# Fitting a nanobody to a Nocardia DUF2218 protein

How does a binder cover an oily surface without stranding the charges around it? This site on a DUF2218 domain-containing protein from Nocardia mixes aromatic and aliphatic side chains with aspartate and arginine, so a partner must shield the former from water while satisfying the latter. Every complex here is a computer model, and every binding outcome a prediction drawn from it.

Target sequence: MPTLEARIPTDRPARYLRQFRTHAEAMASPRGRRLRAHAGNQHSPNTVQLRVEGTDDRTVAHFDPWGTCTLTATTNTLVIRLDAPDTTALDRLRDLITADLARFARGALTIEWNPIQFRTG

Starting nanobody: QVQLQESGGGLVQAGGSLRLSCAASGTISSFSVAGWYRQAPGKEREFVATIFGPDFTFYADSVKGRFTISRDNAKNTVYLQMNSLKPEDTAVYYCAVKESIFSADYYWGQGTQVTVSS

Here is the predicted structure of the unmutated complex.
Amino acid sequence: MPTLEARIPTDRPARYLRQFRTHAEAMASPRGRRLRAHAGNQHSPNTVQLRVEGTDDRTVAHFDPWGTCTLTATTNTLVIRLDAPDTTALDRLRDLITADLARFARGALTIEWNPIQFRTG
Amino acid sequence: QVQLQESGGGLVQAGGSLRLSCAASGTISSFSVAGWYRQAPGKEREFVATIFGPDFTFYADSVKGRFTISRDNAKNTVYLQMNSLKPEDTAVYYCAVKESIFSADYYWGQGTQVTVSS
Repeated sequence: MPTLEARIPTDRPARYLRQFRTHAEAMASPRGRRLRAHAGNQHSPNTVQLRVEGTDDRTVAHFDPWGTCTLTATTNTLVIRLDAPDTTALDRLRDLITADLARFARGALTIEWNPIQFRTG
Repeated sequence: QVQLQESGGGLVQAGGSLRLSCAASGTISSFSVAGWYRQAPGKEREFVATIFGPDFTFYADSVKGRFTISRDNAKNTVYLQMNSLKPEDTAVYYCAVKESIFSADYYWGQGTQVTVSS
């Protein structure tokens, strides 16, 4: 499974993980009003199903069927891991998260993505 | 500062369609997250749809298959296409944007009324 990891130095990794989790959970909630009327229209296959799970220091966001974004808060680092079924899906997730972090950091961070399974030395 | 203005609301019969627009005074491409929320009288504001980045879309179960969120960064606008409308969709609809999924604050619009009659 294609995989990338970025390590983001920060003095507030747990805070940023909680902010991500809170907003991802809000987007993932099945608690929208559940009426008996199902969608009648065909949907684009690009519609993503978002499911969020984890603990206070680790959040897994599933962007089905595109892949998974895992955030881990360590002492001084926010670790972001992306897992995807193919390289096209991985590139889409990478670009999504990279653009979001660039806005968050206002260009102050250079984000380096490293393959986990193919790293040498 | 960004200011958001919703438009496209109105009165429509059940089964009909409306397209909501949310125009920003700032650059909408500066925001990773844009979404639509709604509030019916006497109820809490609830999630309707979100677009994360250019095309990662998420929907409340109650609107899935009927509503489509999109964005046009060149026009600085977020859209909600609402099809197969039901009386239960009656609410004030609010546009919201956020710079990053990691940021704490949403910017909210003023809201637009959607009324679906039987």

Numbering runs sequentially along each chain, with no antibody scheme. All replacements are in the nanobody, and each mutant is compared with the reference, the best design so far.

## 1. Positions 58 and 59

How do tyrosine in place of Phe58 and histidine in place of Tyr59 look for binding? Poor: predicted binding deteriorates, and the mutant has no reliable pose. In CDR2, Phe58 lies against the target's Met27, Val48, Leu50 and Phe63, and Tyr59 against its Thr47. A hydroxyl may be unwelcome in that oily patch, but either replacement could be responsible.

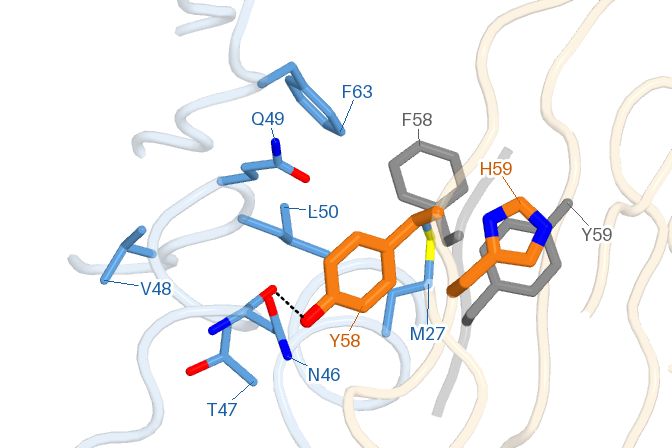
Tyr58 and His59 near the target's Met27, Thr47, Val48 and Phe63, with old side chains gray, new ones orange and target residues blue. These views use one predicted model apiece and draw its polar contacts as dashes; some don't hold up in repeat predictions, and the text doesn't count them.

## 2. Position 30

Suppose tyrosine stood in place of Ser30. Would the nanobody be a poorer binder? Yes, by prediction. This CDR1 serine hydrogen-bonds to the target's Arg103 through its backbone, which tyrosine could also do. With the mutant's placement uncertain, the contacts leave the loss unexplained.

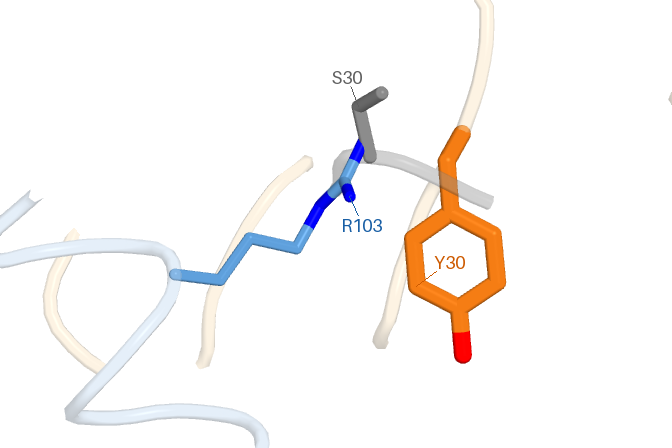
Tyrosine in place of Ser30, with the target's Arg103.

## 3. Position 102

Should I worry about glutamine in place of Phe102? Yes, binding is predicted to worsen greatly, and no dependable complex emerges. The CDR3 ring nestles among the target's Tyr16, Phe20, Leu71, Leu101 and Phe104. A polar amide is probably a poor filling for this hydrophobic pocket.

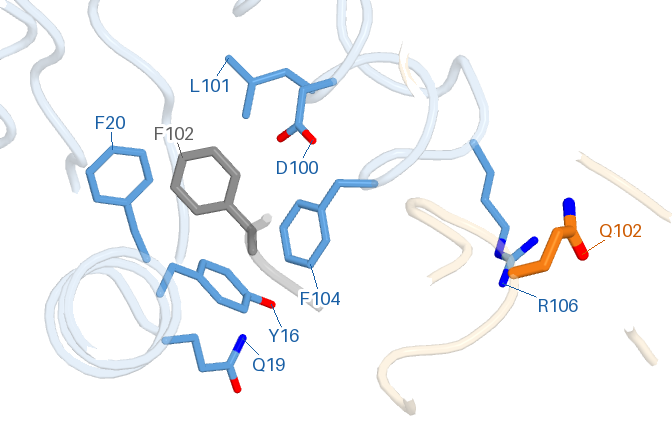
Gln102, overlaid on the earlier pose, near the target's Tyr16, Phe20 and Phe104.

## 4. Positions 57 and 102

If the reference acquires isoleucine in place of Thr57 and leucine in place of Phe102, which way does binding move? Far downward, the model suggests, with no settled pose. Thr57 pairs backbone to backbone with the target's Val48. Leucine keeps position 102 oily but may underfill the pocket, although its effect cannot be separated from isoleucine's.

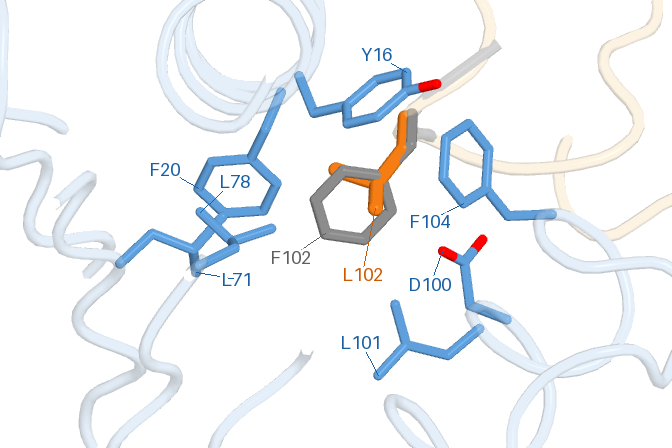
Leucine in place of Phe102, with the target's Tyr16, Phe20, Leu71 and Leu101.

## 5. Position 55

Does tryptophan in place of Asp55 reduce affinity? Yes, computed affinity decreases, and the binding mode becomes uncertain. Asp55 in CDR2 forms a salt bridge with the target's Arg92. A neutral indole cannot supply that pairing, which plausibly accounts for the loss.

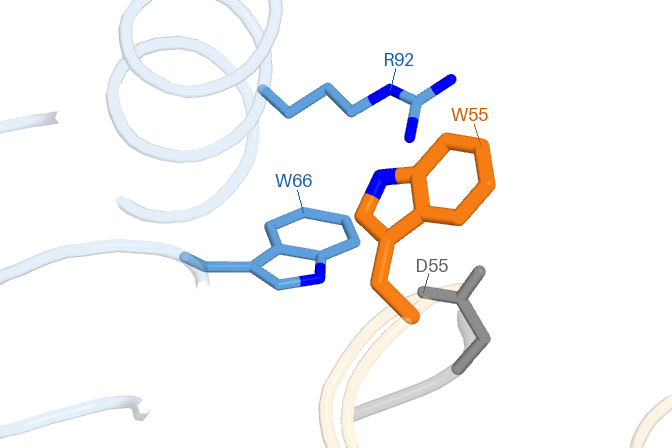
Tryptophan in place of Asp55, with the target's Trp66 and Arg92.

## 6. Position 31

How does histidine in place of Phe31 fare against the reference? Far worse in the prediction, which cannot place the mutant securely. Phe31 only grazes the target's Arg103, so direct contacts explain little. Perhaps the ring supports the shape of CDR1.

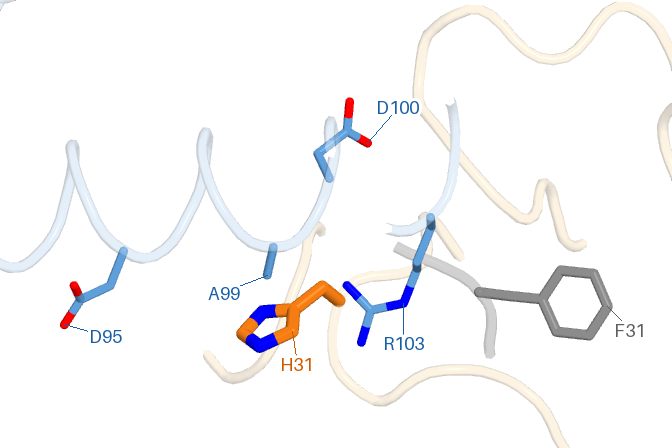
His31, overlaid on the earlier pose, near the target's Asp100 and Arg103.

## 7. Position 32

How does arginine in place of Ser32 look? Very poor: modelled binding falls sharply, leaving no trustworthy pose. This CDR1 serine hydrogen-bonds to the target's Asp100 and Arg103. Arginine might pair with the aspartate, but is probably too bulky for the spot and brings like charge close to the target's Arg103.

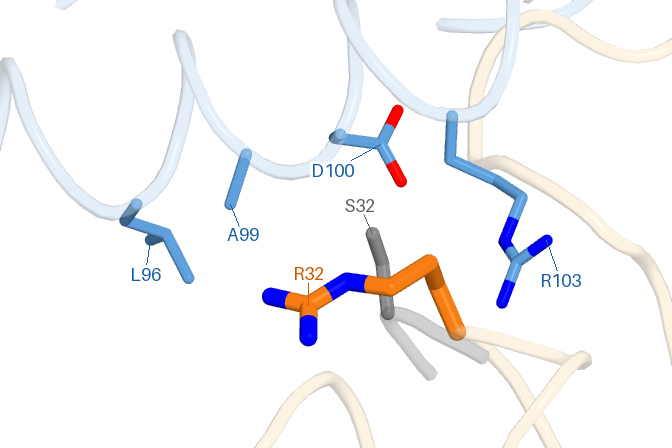
Arginine in place of Ser32, with the target's Asp100 and Arg103.

## 8. Position 56

Suppose serine stood in place of Phe56. Would binding suffer? Yes, severely by prediction, and the pose is unresolved. From CDR2, Phe56 fills a second hydrophobic pocket, lined by the target's Val48, Phe63, Trp66, Leu93 and Leu96. Small, polar serine would presumably leave it largely empty.

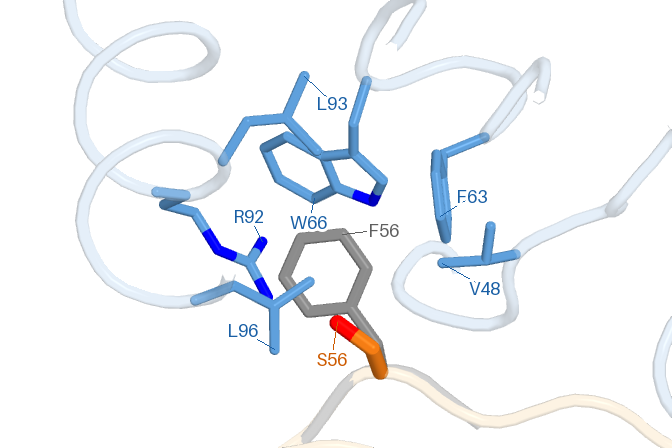
Ser56, overlaid on the earlier pose, near the target's Phe63, Trp66 and Leu96.

## 9. Position 32

Is threonine in place of Ser32 cause for concern? Yes, binding is expected to be much weaker, and no convincing complex forms. Threonine retains a hydroxyl that could serve the target's Asp100 and Arg103, adding only a methyl group. Together with the arginine result, this suggests very little spare room.

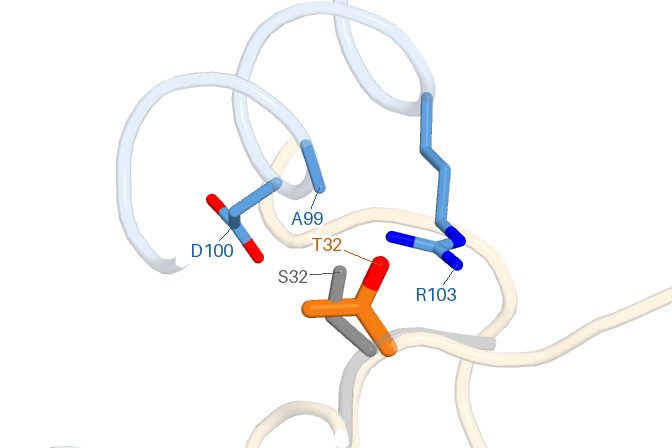
Thr32, overlaid on the earlier pose, near the target's Asp100 and Arg103.

## 10. Positions 31 and 103

With methionine in place of Phe31 and alanine in place of Ser103, where does binding go? Steeply down in the model, with no firm placement. Ser103 in CDR3 bonds to the target's His23 through its backbone, which alanine retains. Losing the Phe31 ring is a suspect, given the histidine result, but neither replacement is isolated.

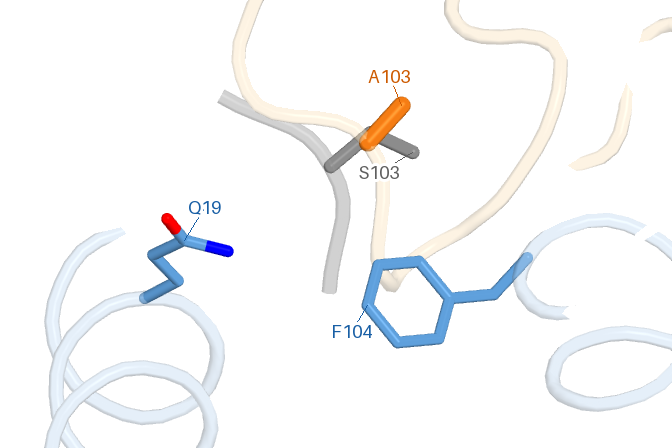
Ala103, overlaid on the earlier pose, near the target's Gln19 and Phe104.

## 11. Positions 52 and 56

Does leucine in place of both Phe52 and Phe56 lower affinity? Yes, predicted affinity drops, and the pose is doubtful. Both CDR2 rings rest on the target's Phe63 and Leu96. Two smaller, branched side chains may cover that surface less well, though their shares are unknown.

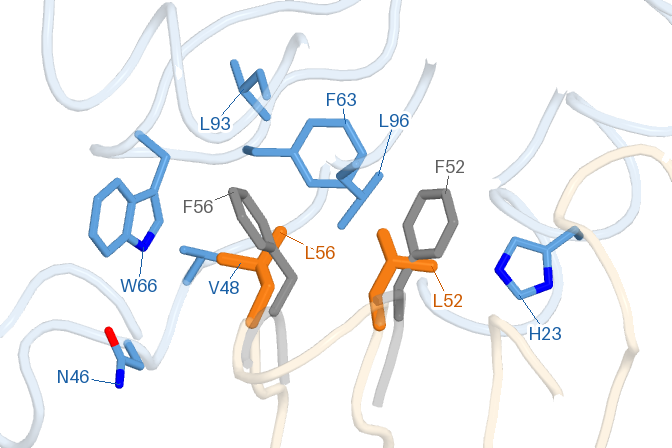
Leucines in place of Phe52 and Phe56, with the target's Phe63, Trp66 and Leu96.

## 12. Positions 57 and 101

How does the mutant with leucine in place of Thr57 and methionine in place of Ile101 fare? Better, by prediction, and it becomes the reference. Leu57 keeps the backbone pairing with the target's Val48 and adds a backbone bond and packing with its Asn46. In CDR3, Met101 preserves isoleucine's contacts with the target's Phe20, His23, Ala24, Met27 and Asp100, and gains a backbone bond to Phe20. Either replacement, or both, could be helping.

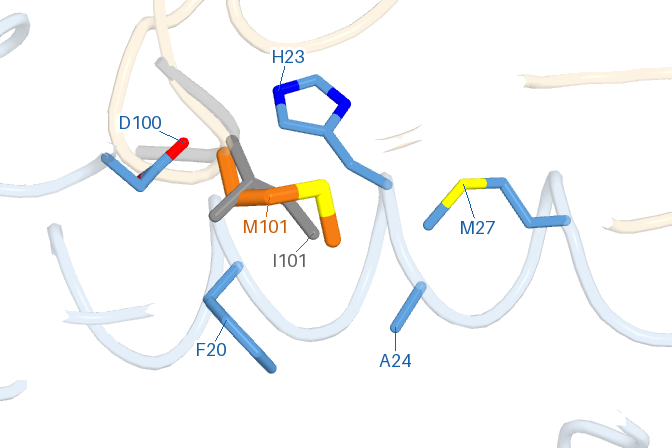
Methionine in place of Ile101, with the target's Phe20, His23, Met27 and Asp100.

## 13. Positions 33 and 52

What is the outlook for isoleucine in place of Val33 and proline in place of Phe52? Very poor: computed binding deteriorates greatly. Position 33 in CDR1 makes only glancing contact either way. Phe52 rests on the target's Phe63, Leu96 and Asp100, whereas proline merely brushes its Leu96 and Arg103. The nanobody's Ser30, Ser32 and Lys98 also lose hydrogen bonds, though Glu99 gains one. Lost ring packing is a plausible cause, but is not tested alone.

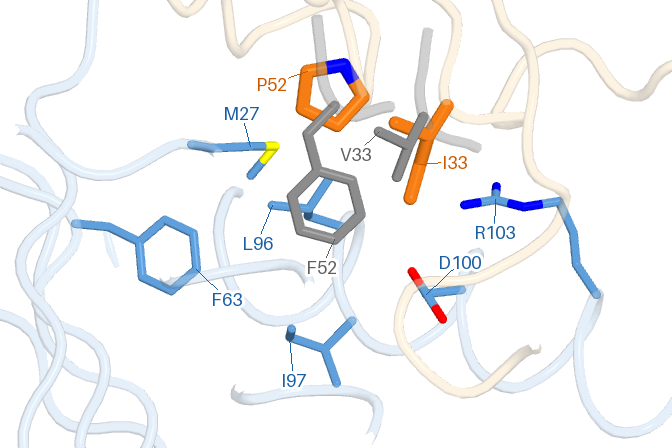
Pro52 and Ile33, with the target's Met27, Phe63, Leu96 and Asp100.

## 14. Positions 102 and 104

Suppose tryptophan stood in place of Phe102 and glutamine in place of Ala104. Would this be a poorer binder? Yes, a much poorer one in the model. Tryptophan keeps most pocket contacts and bonds to the backbone of the target's Tyr16, but loses packing on its Leu78 and a backbone bond to its Gln19. Position 104 stays peripheral. The larger ring may seat badly, although glutamine could contribute.

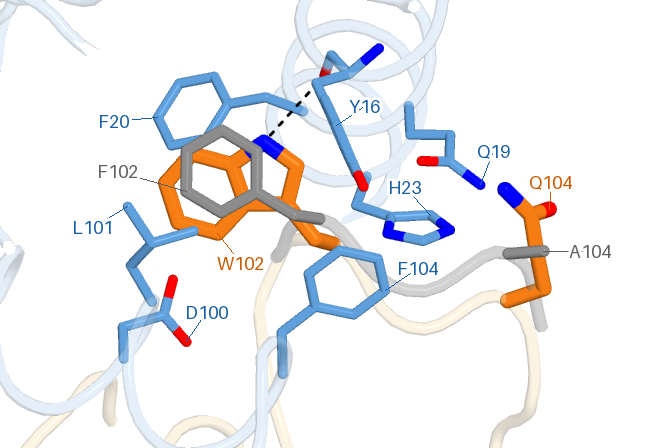
Trp102 and Gln104, with the target's Tyr16, Gln19, Phe20 and His23.

## 15. Position 56

Should I worry about methionine in place of Phe56? No, it is predicted to enhance binding, and it joins the reference. Methionine keeps the target's Val48, Trp66 and Leu96, gives up its Arg92 and Leu93, and reaches Phe63, which the ring no longer contacts in the outgoing reference. A flexible hydrophobic chain may fit this pocket better. The contacts explain the gain only partly, since the nanobody's Ser30 and Ser100 lose hydrogen bonds.

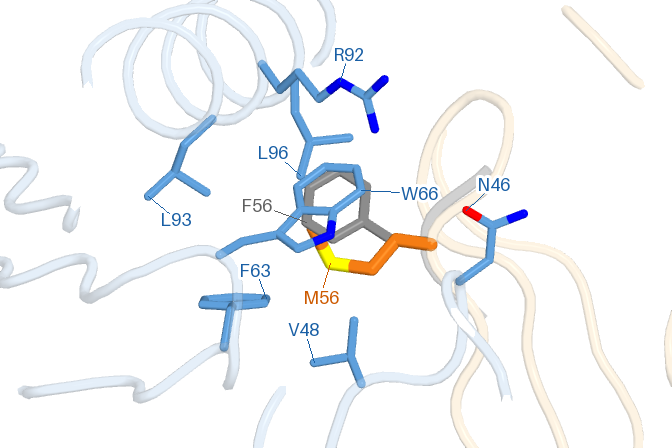
Methionine in place of Phe56, with the target's Val48, Phe63, Trp66 and Leu96.

## 16. Positions 52 and 100

If the reference acquires leucine in place of Phe52 and proline in place of Ser100, which way does binding move? Far downward by prediction, without a credible pose. Leucine offers the target's Phe63 and Leu96 less surface. Proline removes the hydroxyl that can bond to the target's Asp100 and constrains CDR3. Either could be costly.

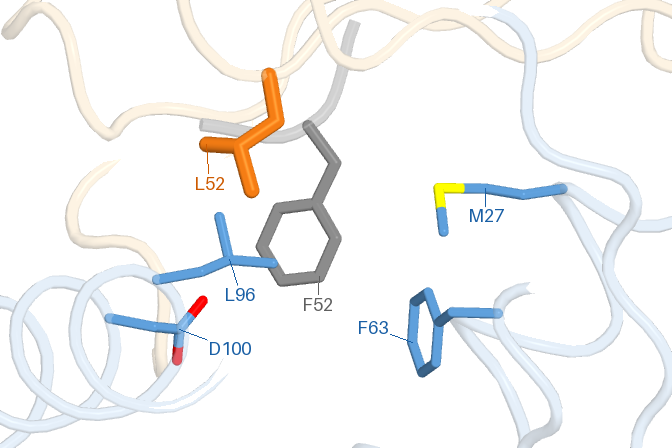
Leu52, overlaid on the earlier pose, near the target's Phe63, Leu96 and Asp100.

## 17. Position 102

Does isoleucine in place of Phe102 reduce affinity? Yes, modelled affinity decreases greatly. Isoleucine still meets the target's Tyr16, Phe20, Leu101 and Phe104, but no longer reaches its strand residues Leu71, Leu78 and Ile80. Backbone bonds to the target's Gln19, Phe20 and His23 also vanish. Hydrophobicity alone seems insufficient without phenylalanine's reach and shape.

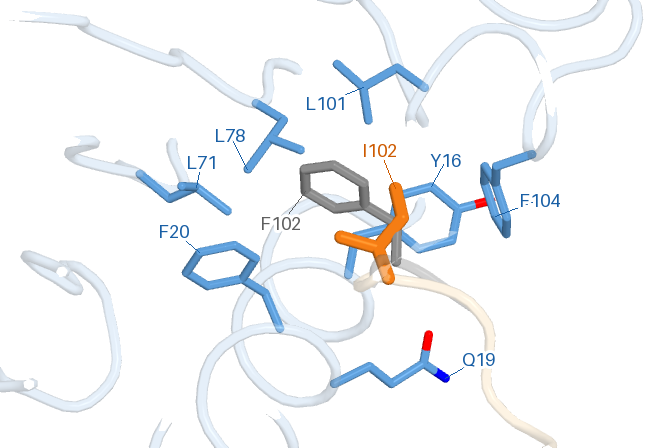
Isoleucine in place of Phe102, with the target's Tyr16, Phe20, Leu71 and Leu78.

## 18. Position 101

How does valine in place of Met101 fare? Better, according to the prediction, and it is kept. Valine holds on to the target's Phe20, His23 and Asp100, but gives up Ala24, Met27 and the backbone bond to Phe20. Nearby backbone bonds also go, while the nanobody's Val33 gains packing on the target's His23, and Phe52 on its Ile97. The smaller side chain may let these neighbours settle closer.

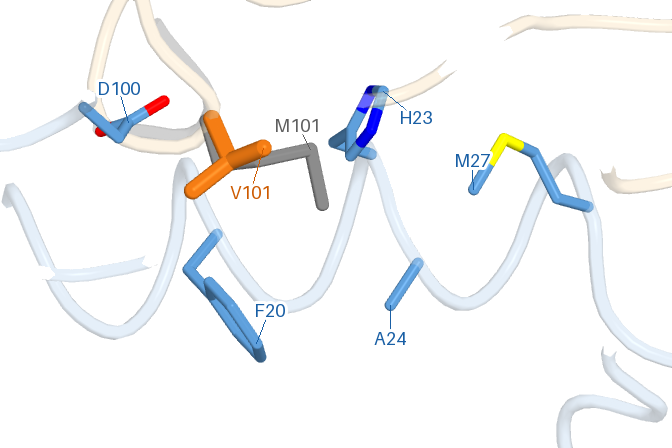
Valine in place of Met101, with the target's Phe20, His23, Met27 and Asp100.

## What does this target want?

The best design carries Met56, Leu57 and Val101. Its predicted binding is far better than the starting nanobody's, and its interface is modelled with confidence.

Final nanobody: QVQLQESGGGLVQAGGSLRLSCAASGTISSFSVAGWYRQAPGKEREFVATIFGPDMLFYADSVKGRFTISRDNAKNTVYLQMNSLKPEDTAVYYCAVKESVFSADYYWGQGTQVTVSS

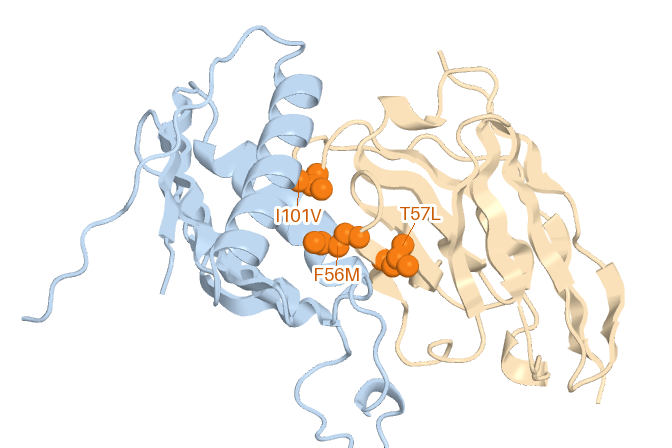
The final complex, target pale blue and nanobody pale orange, with side chains that differ from the start as orange spheres.

The predictions favor filling two hydrophobic pockets: phenylalanine at nanobody position 102 among the target's Tyr16, Phe20 and Leu71, and methionine at 56 against its Phe63 and Trp66. They prefer compact valine to methionine at 101. They also support keeping Phe52, Leu57 and Phe58 in CDR2, though these positions are only tested in paired replacements.

Among polar contacts, the models favor small Ser32 beside the target's Asp100 and Arg103, and acidic Asp55 opposite its Arg92. They argue against polar side chains in either pocket, added bulk at 30 or 32, and giving up the phenylalanine at 102 or at 31, however little the latter touches the target.